Side-chain changes in a minibinder directed at a cupin type-2 domain

A methionine on one β-strand of the target, a cupin type-2 domain-containing protein from the Terrabacteria group, marked the site examined here. It formed a nonpolar patch with a nearby valine and phenylalanine, bordered by an accessible strand and a largely polar loop. All structures and binding outcomes described below were computed rather than measured.

Target sequence: MMSDERNEAEPIELGYIEDLGDMISVQEGSTVSRTVMQKAGGNVVLFSFDTGEELSEHTAAMPVFVQTLKGRLKVTGNGRTVELVPGGLAYFPTRIPHAIYAEEPSVMMLTMVTPARDNIGD

Starting sequence of the 69-residue binder: QDPPVVYTKLRQALMKKVAERQAKERGDPKLKDYIFLFLVMGFGLKDKLSLGMQEKVIEDYKKLLKENQ

Structure prediction before any mutation:
């Protein structure tokens, strides 16, 4: 009976993407972004960078985790620079200046943490 | 489901300029980060950037693109 009253209800399912590599490609001379998952508590965005492309220094509006899926990124934050290759993980708290630079054609996954309590005053 | 956003270094610089102007115009410097991410990623957090704000941000960006072409 409960399932019948939920004819428009969303099924209870895990969020799933079989292959992130198929969802974005590097384009010559360009940066590409593609949002691939938007869920309560988090969003996942893919970026691709041709060599020498960058996401110039900025602060993040929310905490983010960054992973390189393909290639090699130079990640600079708060005066430190690291090489981020597949298998590595970088974390940026809100308001820490950071930049991303592609040393070769690269794909980056950015996971944004979004607090569920957006109505609480800052 | 959203289409990719494709841009160059020049367009990214213009996106930053729009984010700075729009945040200043609204008297809320924290909006700069939300607006910049909205422009580079193609989506906005509705609690931080209303659909009306998103429309105005896009309009300003398109205008700036024309001025720099």
């Amino acid at each position: 009976m409960m399932s019948d009253e939920r004819n428009e209800a969303e099924p209870i399912e895990l969020g799933y993407i079989e292959d992130l590599g198929d969802m974005i490609s590097v384009q010559e001379g360009s940066t590409v972004s593609r949002t691939v998952m938007q869920k309560a508590g988090g969003n996942v965005v893919l970026f691709s960078f041709d060599t020498g492309e960058e996401l110039s220094e900025h602060t993040a509006a929310m905490p983010v985790f960054v992973q390189t899926l393909k290639g090699r990124l130079k990640v600079t934050g708060n005066g430190r620079t690291v090489e981020l290759v597949p298998g590595g993980l970088a974390y940026f708290p809100t308001r820490i200046p950071h930049a991303i630079y592609a040393e070769e054609p690269s794909v980056m996954m950015l996971t944004m943490v979004t607090p569920a309590r957006d109505n609480i005053g800052d | 489901q959203d289409p990719p956003v494709v841009y160059t270094k020049l367009r990214q610089a213009l996106m930053k300029k729009v984010a700075e102007r729009q945040a200043k115009e609204r008297g809320d410097p924290k909006l700069k980060d939300y607006i910049f991410l909205f422009l580079v990623m193609g989506f906005g957090l509705k609690d931080k950037l209303s659909l009306g704000m998103q429309e105005k941000v896009i309009e300003d960006y398109k205008k700036l693109l024309k001025e720099n072409q």

In the starting model, a short binder strand, Val5 to Tyr7, paired with target Thr31 to Ser33. The binder's first helix ran along target Gly52 to Glu57, while its second helix and the following loop covered target His58 to Met62 and the patch around target Met112. Each mutant was made from, and compared with, the best binder so far, termed the parent sequence.

The Val5→Ile + Phe43→Ile mutant showed improved predicted binding. Binder Ile5 retained the backbone hydrogen bond to target Ser33. In the loop, the smaller Ile43 still lay against target Asn43 and Met112 but no longer reached Thr35 or Val45. Binder Asp2, Leu37 and Met41 gained contacts with target Arg34, Met112 and Leu110, respectively. Removing the ring may have let its neighbours settle closer, although neither change was isolated. Both were carried forward.

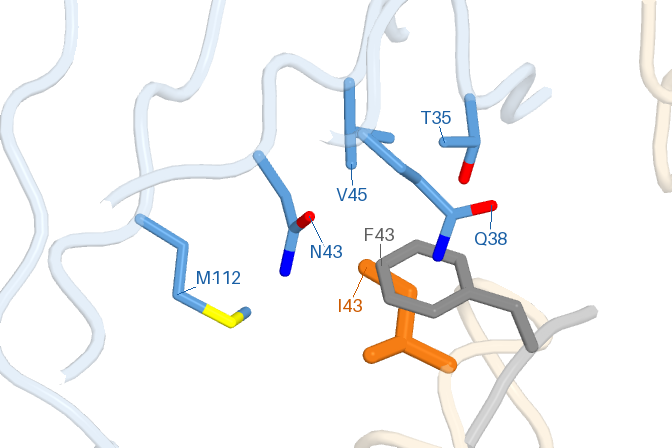
Phe43→Ile near target Thr35, Asn43, Val45 and Met112, with the old side chain in gray, the new one in orange and target residues in blue. Only one of the repeated predictions is pictured each time, with dashes for its possible hydrogen bonds; a bond that most other predictions lack is treated as absent in the text.

In modelled binding, Asp2→Trp + Lys9→His + Asp33→Leu fell far short of the parent sequence. The mutant could not be placed reliably on the target. In the parent, binder Asp2 made a backbone hydrogen bond to target Arg34, binder Lys9 engaged target Gly52 and Glu53, and binder Asp33 hydrogen-bonded to target Thr59. A leucine side chain cannot form that last bond, but any of the changes could have contributed.

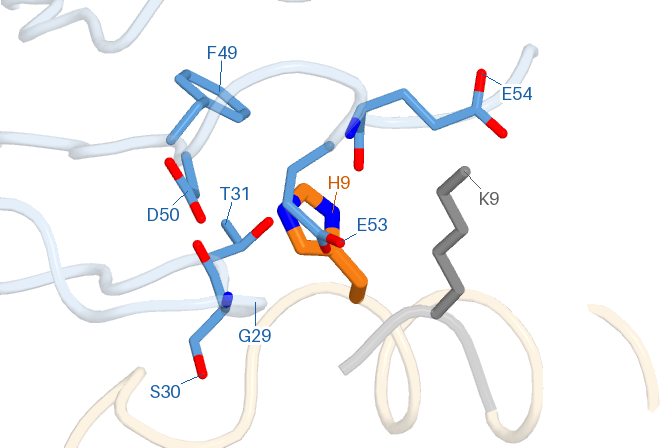
Lys9→His, laid onto the parent's pose, near target Thr31, Glu53 and Glu54.

The predicted consequence of Ile5→Val + Lys9→Ala + Lys30→Tyr was weakened binding. Strand pairing with target Ser33 persisted, but binder Ala9 lost the hydrogen bond to the target Gly52 backbone and only grazed Glu53. Binder Tyr30 removed a positive charge near target Arg95 without forming a lasting contact. Shortening residue 9 or 5 may have outweighed any relief of repulsion.

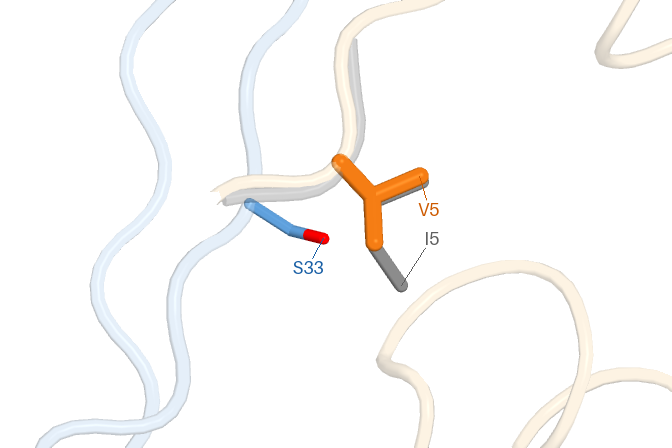
Ile5→Val beside target Ser33.

Asp33→Leu + Ile43→Leu probably impaired binding severely, according to the prediction. No dependable arrangement of the complex emerged. Binder Asp33 had hydrogen-bonded to target Thr59 and rested against Ala61, while binder Ile43 had touched target Asn43 and Met112. Loss of the polar bond, altered branching at position 43, or both could have been responsible.

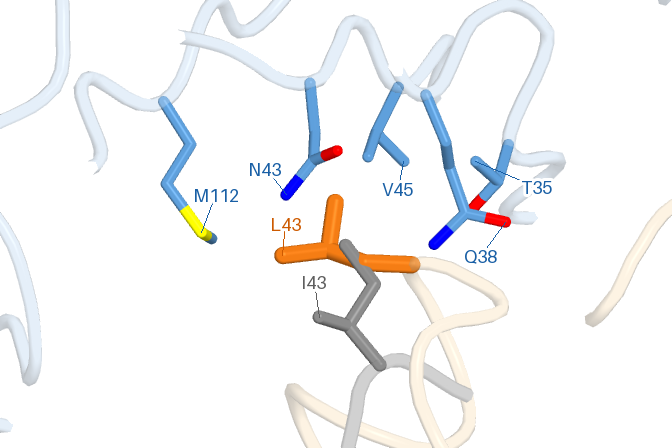
Ile43→Leu, laid onto the parent's pose, near target Asn43, Val45 and Met112.

Under Pro4→Glu + Phe36→Leu + Leu37→Gln, the computed affinity moved sharply downward. The binder's position became uncertain. Its Pro4 had only brushed the target strand, whereas Phe36 and Leu37 in the second helix had covered target His58, Ala61 and Met112. The helix changes therefore seemed the likelier cause, perhaps through loss of the aromatic ring against the histidine.

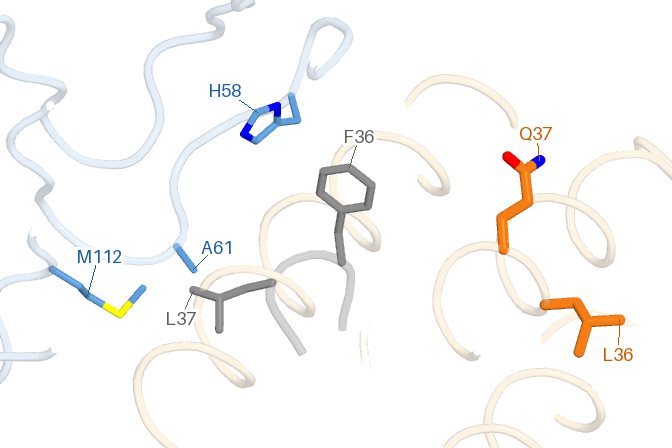
Leu37→Gln and Phe36→Leu, laid onto the parent's pose, near target His58, Ala61 and Met112.

Gln12→Lys greatly weakened predicted binding. Binder Gln12, in the first helix, had lain against target Leu55 and hydrogen-bonded to the backbone of Glu54 and Ser56 and to the Ser56 side chain. The mutant had no well-defined binding mode. An amide both donates and accepts hydrogen bonds, whereas a lysine side chain only donates, which plausibly explained the loss.

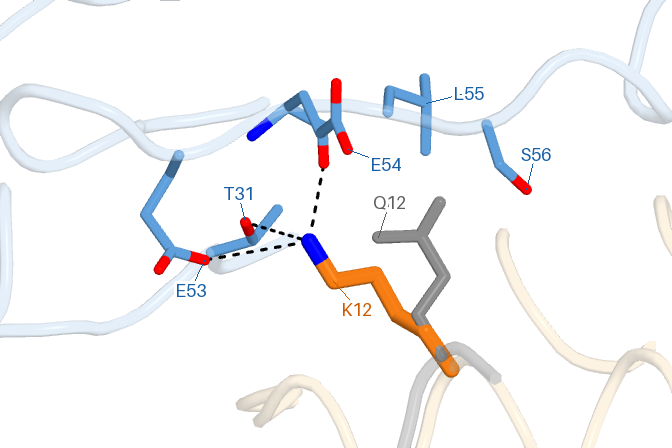
Gln12→Lys among target Thr31, Glu53, Glu54, Leu55 and Ser56.

The Ile5→His + Asp33→Leu + Met41→Asp mutant showed greatly reduced binding in the prediction. Its contacts could not be assigned reliably. Binder Met41 had reached from the second helix to target Val45, Phe47, Leu110 and Met112, where burying a carboxylate would be expected to be costly. The altered strand residue and removal of the partner for target Thr59 may also have mattered.

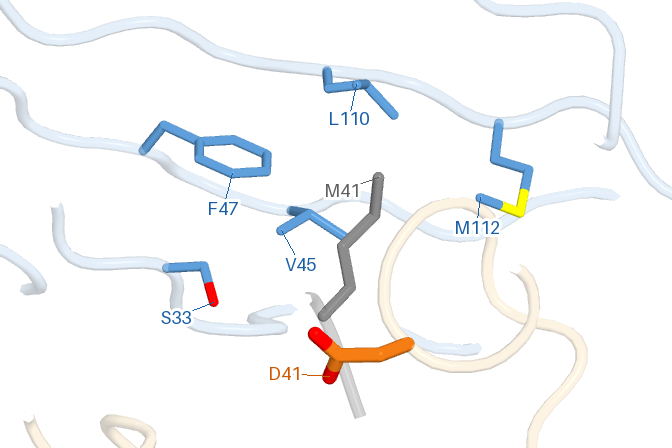
Met41→Asp, laid onto the parent's pose, among target Val45, Phe47, Leu110 and Met112.

Pro4→Glu + Tyr7→Ile + Met41→Phe underperformed the parent sequence in computed binding. Binder Glu4 gained a hydrogen bond to target Gln27 and packing against Val32 and Arg34, while binder Ile7 and Phe41 kept their predecessors' contacts. However, binder Val6, Lys9 and Leu37 lost contacts with target Val32, Gly52 and Met112, respectively. A rigid ring replacing the flexible methionine might have shifted the binder, although this was not tested alone.

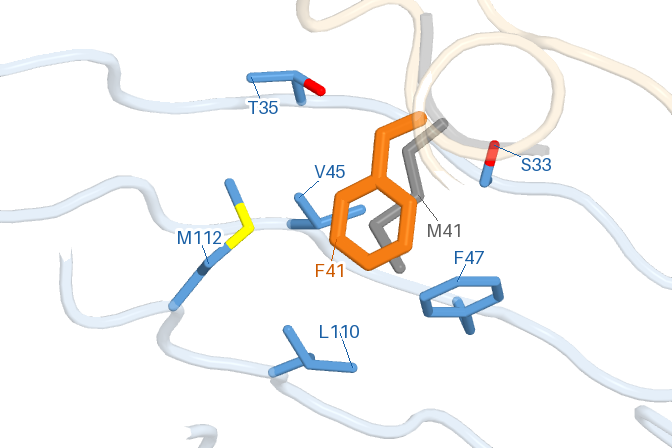
Met41→Phe among target Thr35, Val45, Phe47, Leu110 and Met112.

The modelled consequence of Asp2→Glu was essentially preserved binding. Near the binder's amino terminus, Glu2 kept the backbone hydrogen bond to target Arg34 and added packing against Thr35. The longer acidic side chain brought no clear benefit and was not retained.

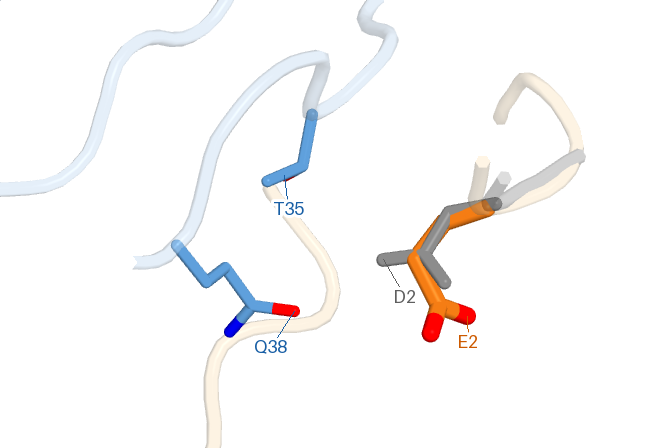
Asp2→Glu near target Thr35 and Gln38.

Val6→Leu + Val40→Leu probably caused a large loss of binding, as modelled. No trustworthy placement was obtained. Binder Val6 had contacted target Gln27 and Val32 from the strand, and binder Val40 had met target Phe47 from the second helix while its backbone bonded to Ser33. Leucine is longer than valine and less inclined to form strands, so crowding or poorer pairing was conceivable.

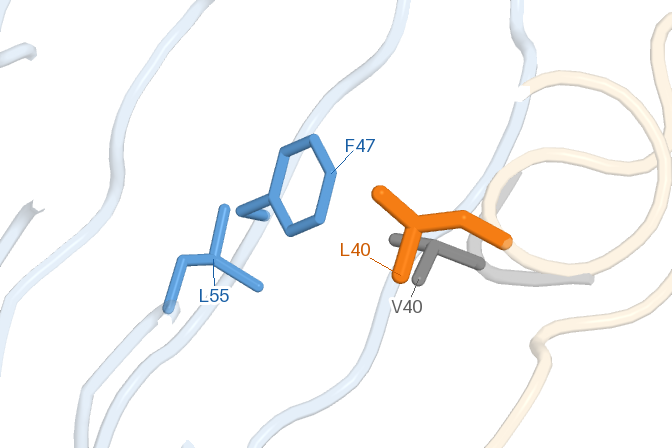
Val40→Leu near target Phe47 and Leu55.

Under Lys30→Asp + Met41→Gln, the expected affinity dropped steeply. The geometry of the complex was left unresolved. An acid at binder position 30 should have removed the repulsion from target Arg95, so suspicion fell on binder Gln41, which would bring a polar amide to the nonpolar patch around target Phe47 and Met112.

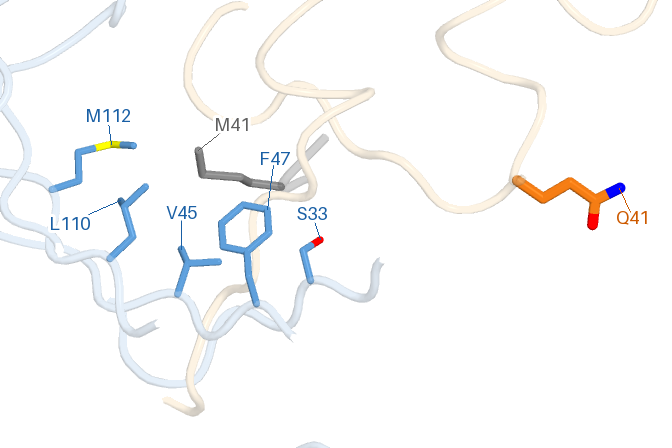
Met41→Gln, laid onto the parent's pose, among target Val45, Phe47, Leu110 and Met112.

Asp2→Gly + Leu37→Asp + Leu45→Phe improved predicted binding. Binder Gly2 kept the bond to target Arg34 and added backbone pairing with Thr35, perhaps helped by glycine's conformational freedom. Binder Asp37 exchanged packing against target Ala61 and Met112 for a hydrogen bond to the Ala61 backbone. In the binder loop, Phe45 met target Met112, whereas leucine had touched Met62. Binder Tyr34 took up contact with target Met62, and binder Met41 lost target Leu110. The contributions could not be separated, and all three changes entered the parent sequence.

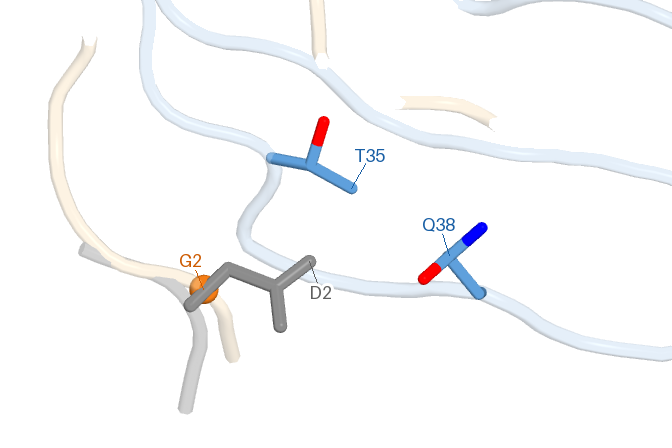
Asp2→Gly near target Thr35 and Gln38.

The Pro3→Trp + Pro4→Leu mutant showed reduced computed binding. Both loop positions made only glancing contact with the target strand before and after. However, binder Gln1 left target Met23 and Val36, and binder Gly2 lost its bond to target Arg34. The prolines may have acted indirectly, their rigidity holding the amino terminus in place.

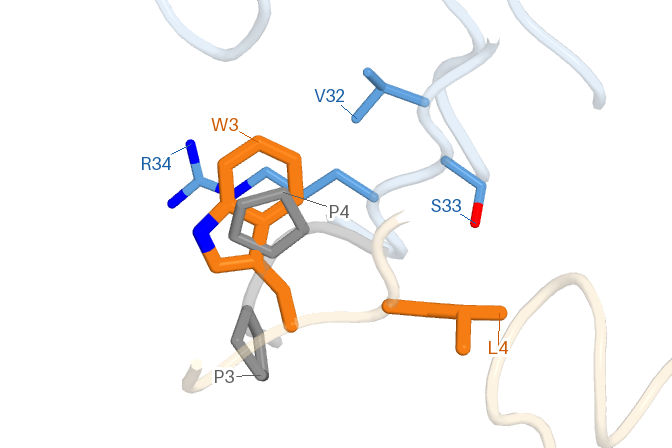
Pro3→Trp and Pro4→Leu beside target Val32, Ser33 and Arg34.

The predicted binding of Gln12→Lys + Asp37→Arg + Lys48→Arg lagged far behind that of the parent sequence. Binder Lys12 formed a salt bridge with target Glu53 and bonded to Thr31 and the Glu54 backbone, but abandoned Leu55 and Ser56. Binder Lys9 and Lys16 also lost contacts. Binder Arg37 lay against target Ala60 and Met112 without the Ala61 bond, and binder position 48 remained unengaged. As with Gln12→Lys alone, lysine apparently could not replace the amide's network.

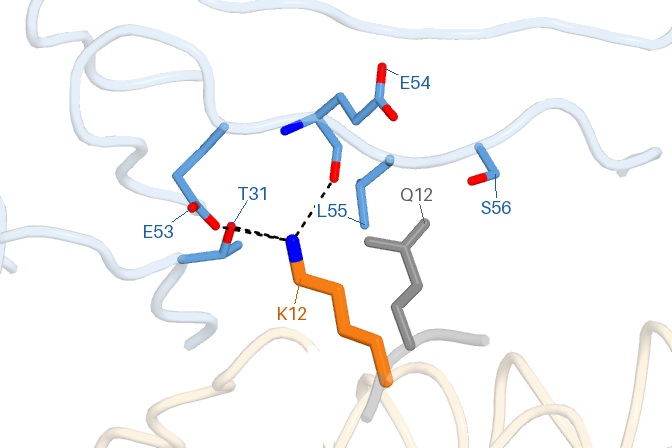
Gln12→Lys with target Thr31, Glu53, Glu54, Leu55 and Ser56.

The computed consequence of Lys16→Ser was weaker binding. From the first helix, binder Lys16 had hydrogen-bonded to target Ser56 and the Glu57 backbone. Serine, presumably too short, made no persistent contact. Binder Gln12 also lost its bond to the target Ser56 side chain, suggesting that the lysine supported its neighbour.

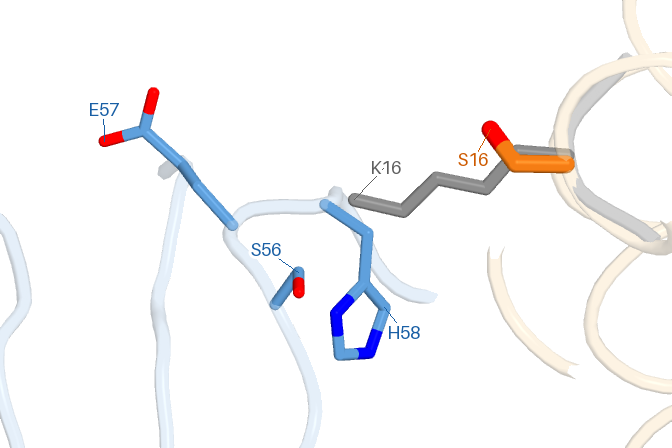
Lys16→Ser near target Ser56, Glu57 and His58.

Tyr7→Thr probably improved binding, judging from the model. Binder Thr7 preserved strand pairing with target Thr31 and replaced the ring's packing with a side-chain hydrogen bond to that residue's backbone. Binder Phe36 gained contact with target Leu55, although binder Lys9 left target Gly52 and Glu53, and binder Val40 left target Phe47. A small, strand-favouring residue with a hydroxyl near the main chain seemed to suit this position, and the change was carried forward.

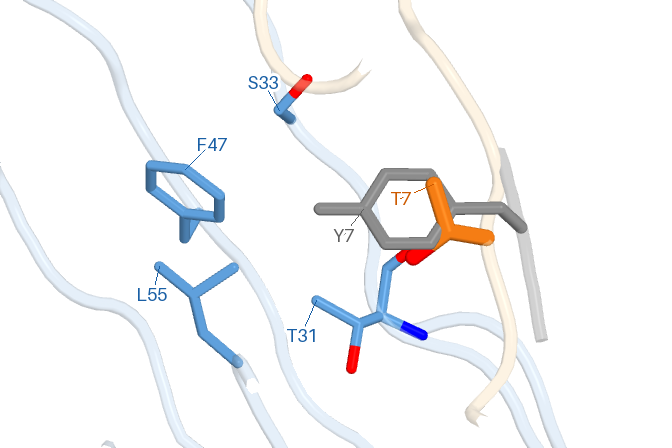
Tyr7→Thr near target Thr31, Ser33, Phe47 and Leu55.

Under Lys30→Glu + Ser50→Asp + Gln69→Arg, the predicted affinity scarcely moved. Binder Glu30 formed a salt bridge with target Arg95, where lysine had no stable partner, while binder positions 50 and 69 stayed unengaged. The new ion pair may have offered little over solvation by water. The parent sequence was kept.

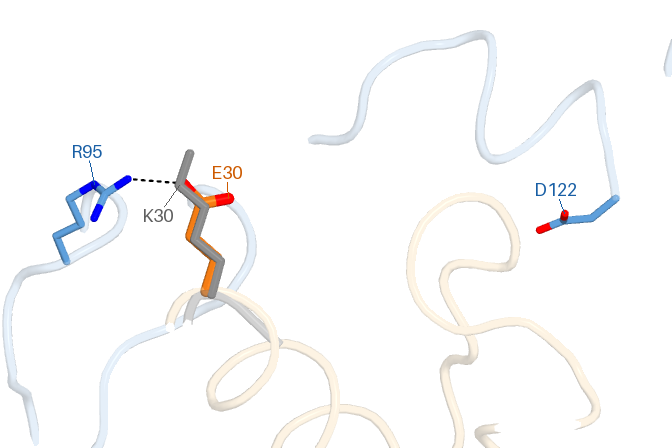
Lys30→Glu with target Arg95 and Asp122.

Lys48→Gln had no appreciable effect on modelled binding. This binder loop position went from having no lasting contact to skimming target Met62, consistent with a peripheral role. The change was not adopted.

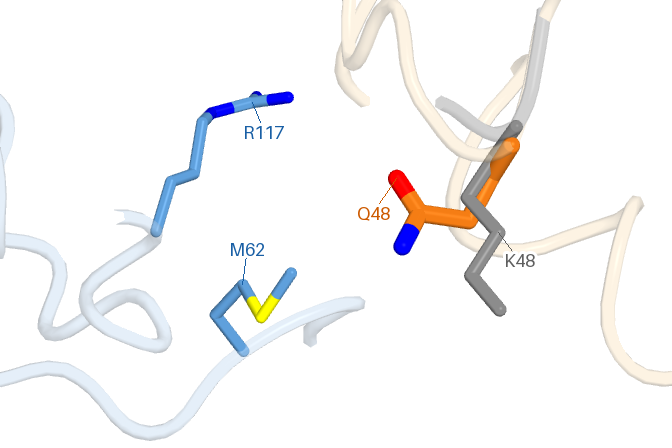
Lys48→Gln near target Met62 and Arg117.

The Asp47→Glu mutant showed practically unchanged predicted binding. Binder Asp47, in the same loop, had no consistent partner, and the longer glutamate only brushed target Arg117 without forming a salt bridge. The parent sequence again stood.

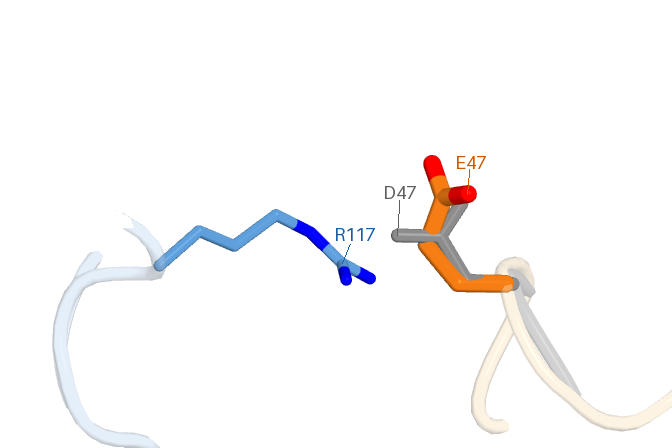
Asp47→Glu near target Arg117.

The best design overall carried Asp2→Gly + Val5→Ile + Tyr7→Thr + Leu37→Asp + Phe43→Ile + Leu45→Phe. It was predicted to bind far better than the starting design, and its interface was modelled with confidence.

Final sequence: QGPPIVTTKLRQALMKKVAERQAKERGDPKLKDYIFDFLVMGIGFKDKLSLGMQEKVIEDYKKLLKENQ

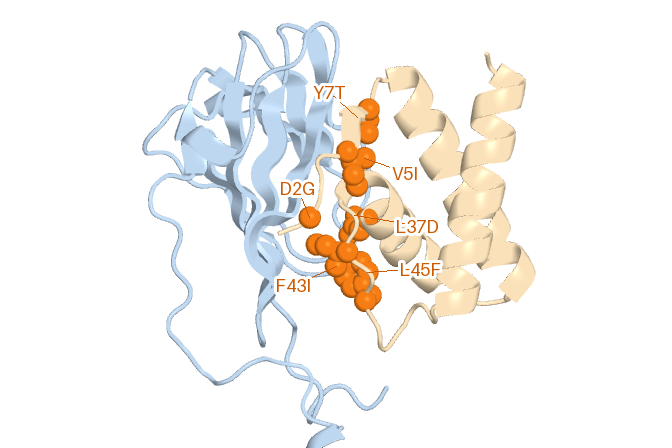
The whole final complex, with the target in pale blue, the binder in pale orange and side chains that differ from the start as orange spheres.

Taken together, the predictions favoured a binder that paired its backbone with target Thr31 to Thr35, using Gly2, Ile5 and Thr7, with the prolines at positions 3 and 4 retained. Of the adopted changes, only Tyr7→Thr was isolated. Along target Glu54 to Ala61, they favoured side chains able to reach backbone and hydroxyl groups: an amide at binder position 12, a long hydrogen-bond donor at 16 and, on evidence from combined changes, aspartates at 33 and 37. Nonpolar contact came from binder Phe36 against target Leu55 and His58, and from the binder's flexible Met41, compact Ile43 and aromatic Phe45 around target Met112.

The predictions argued most directly against lysine at binder position 12 and serine at 16. They also disfavoured combinations that placed a polar or aromatic residue at 41, put leucine at 33 or 36, enlarged the valines at 6 and 40, or removed the prolines. Adjusting polar residues at the periphery, at binder positions 47, 48, 50 and 69, or adding a salt bridge from position 30, brought no evident gain in predicted binding.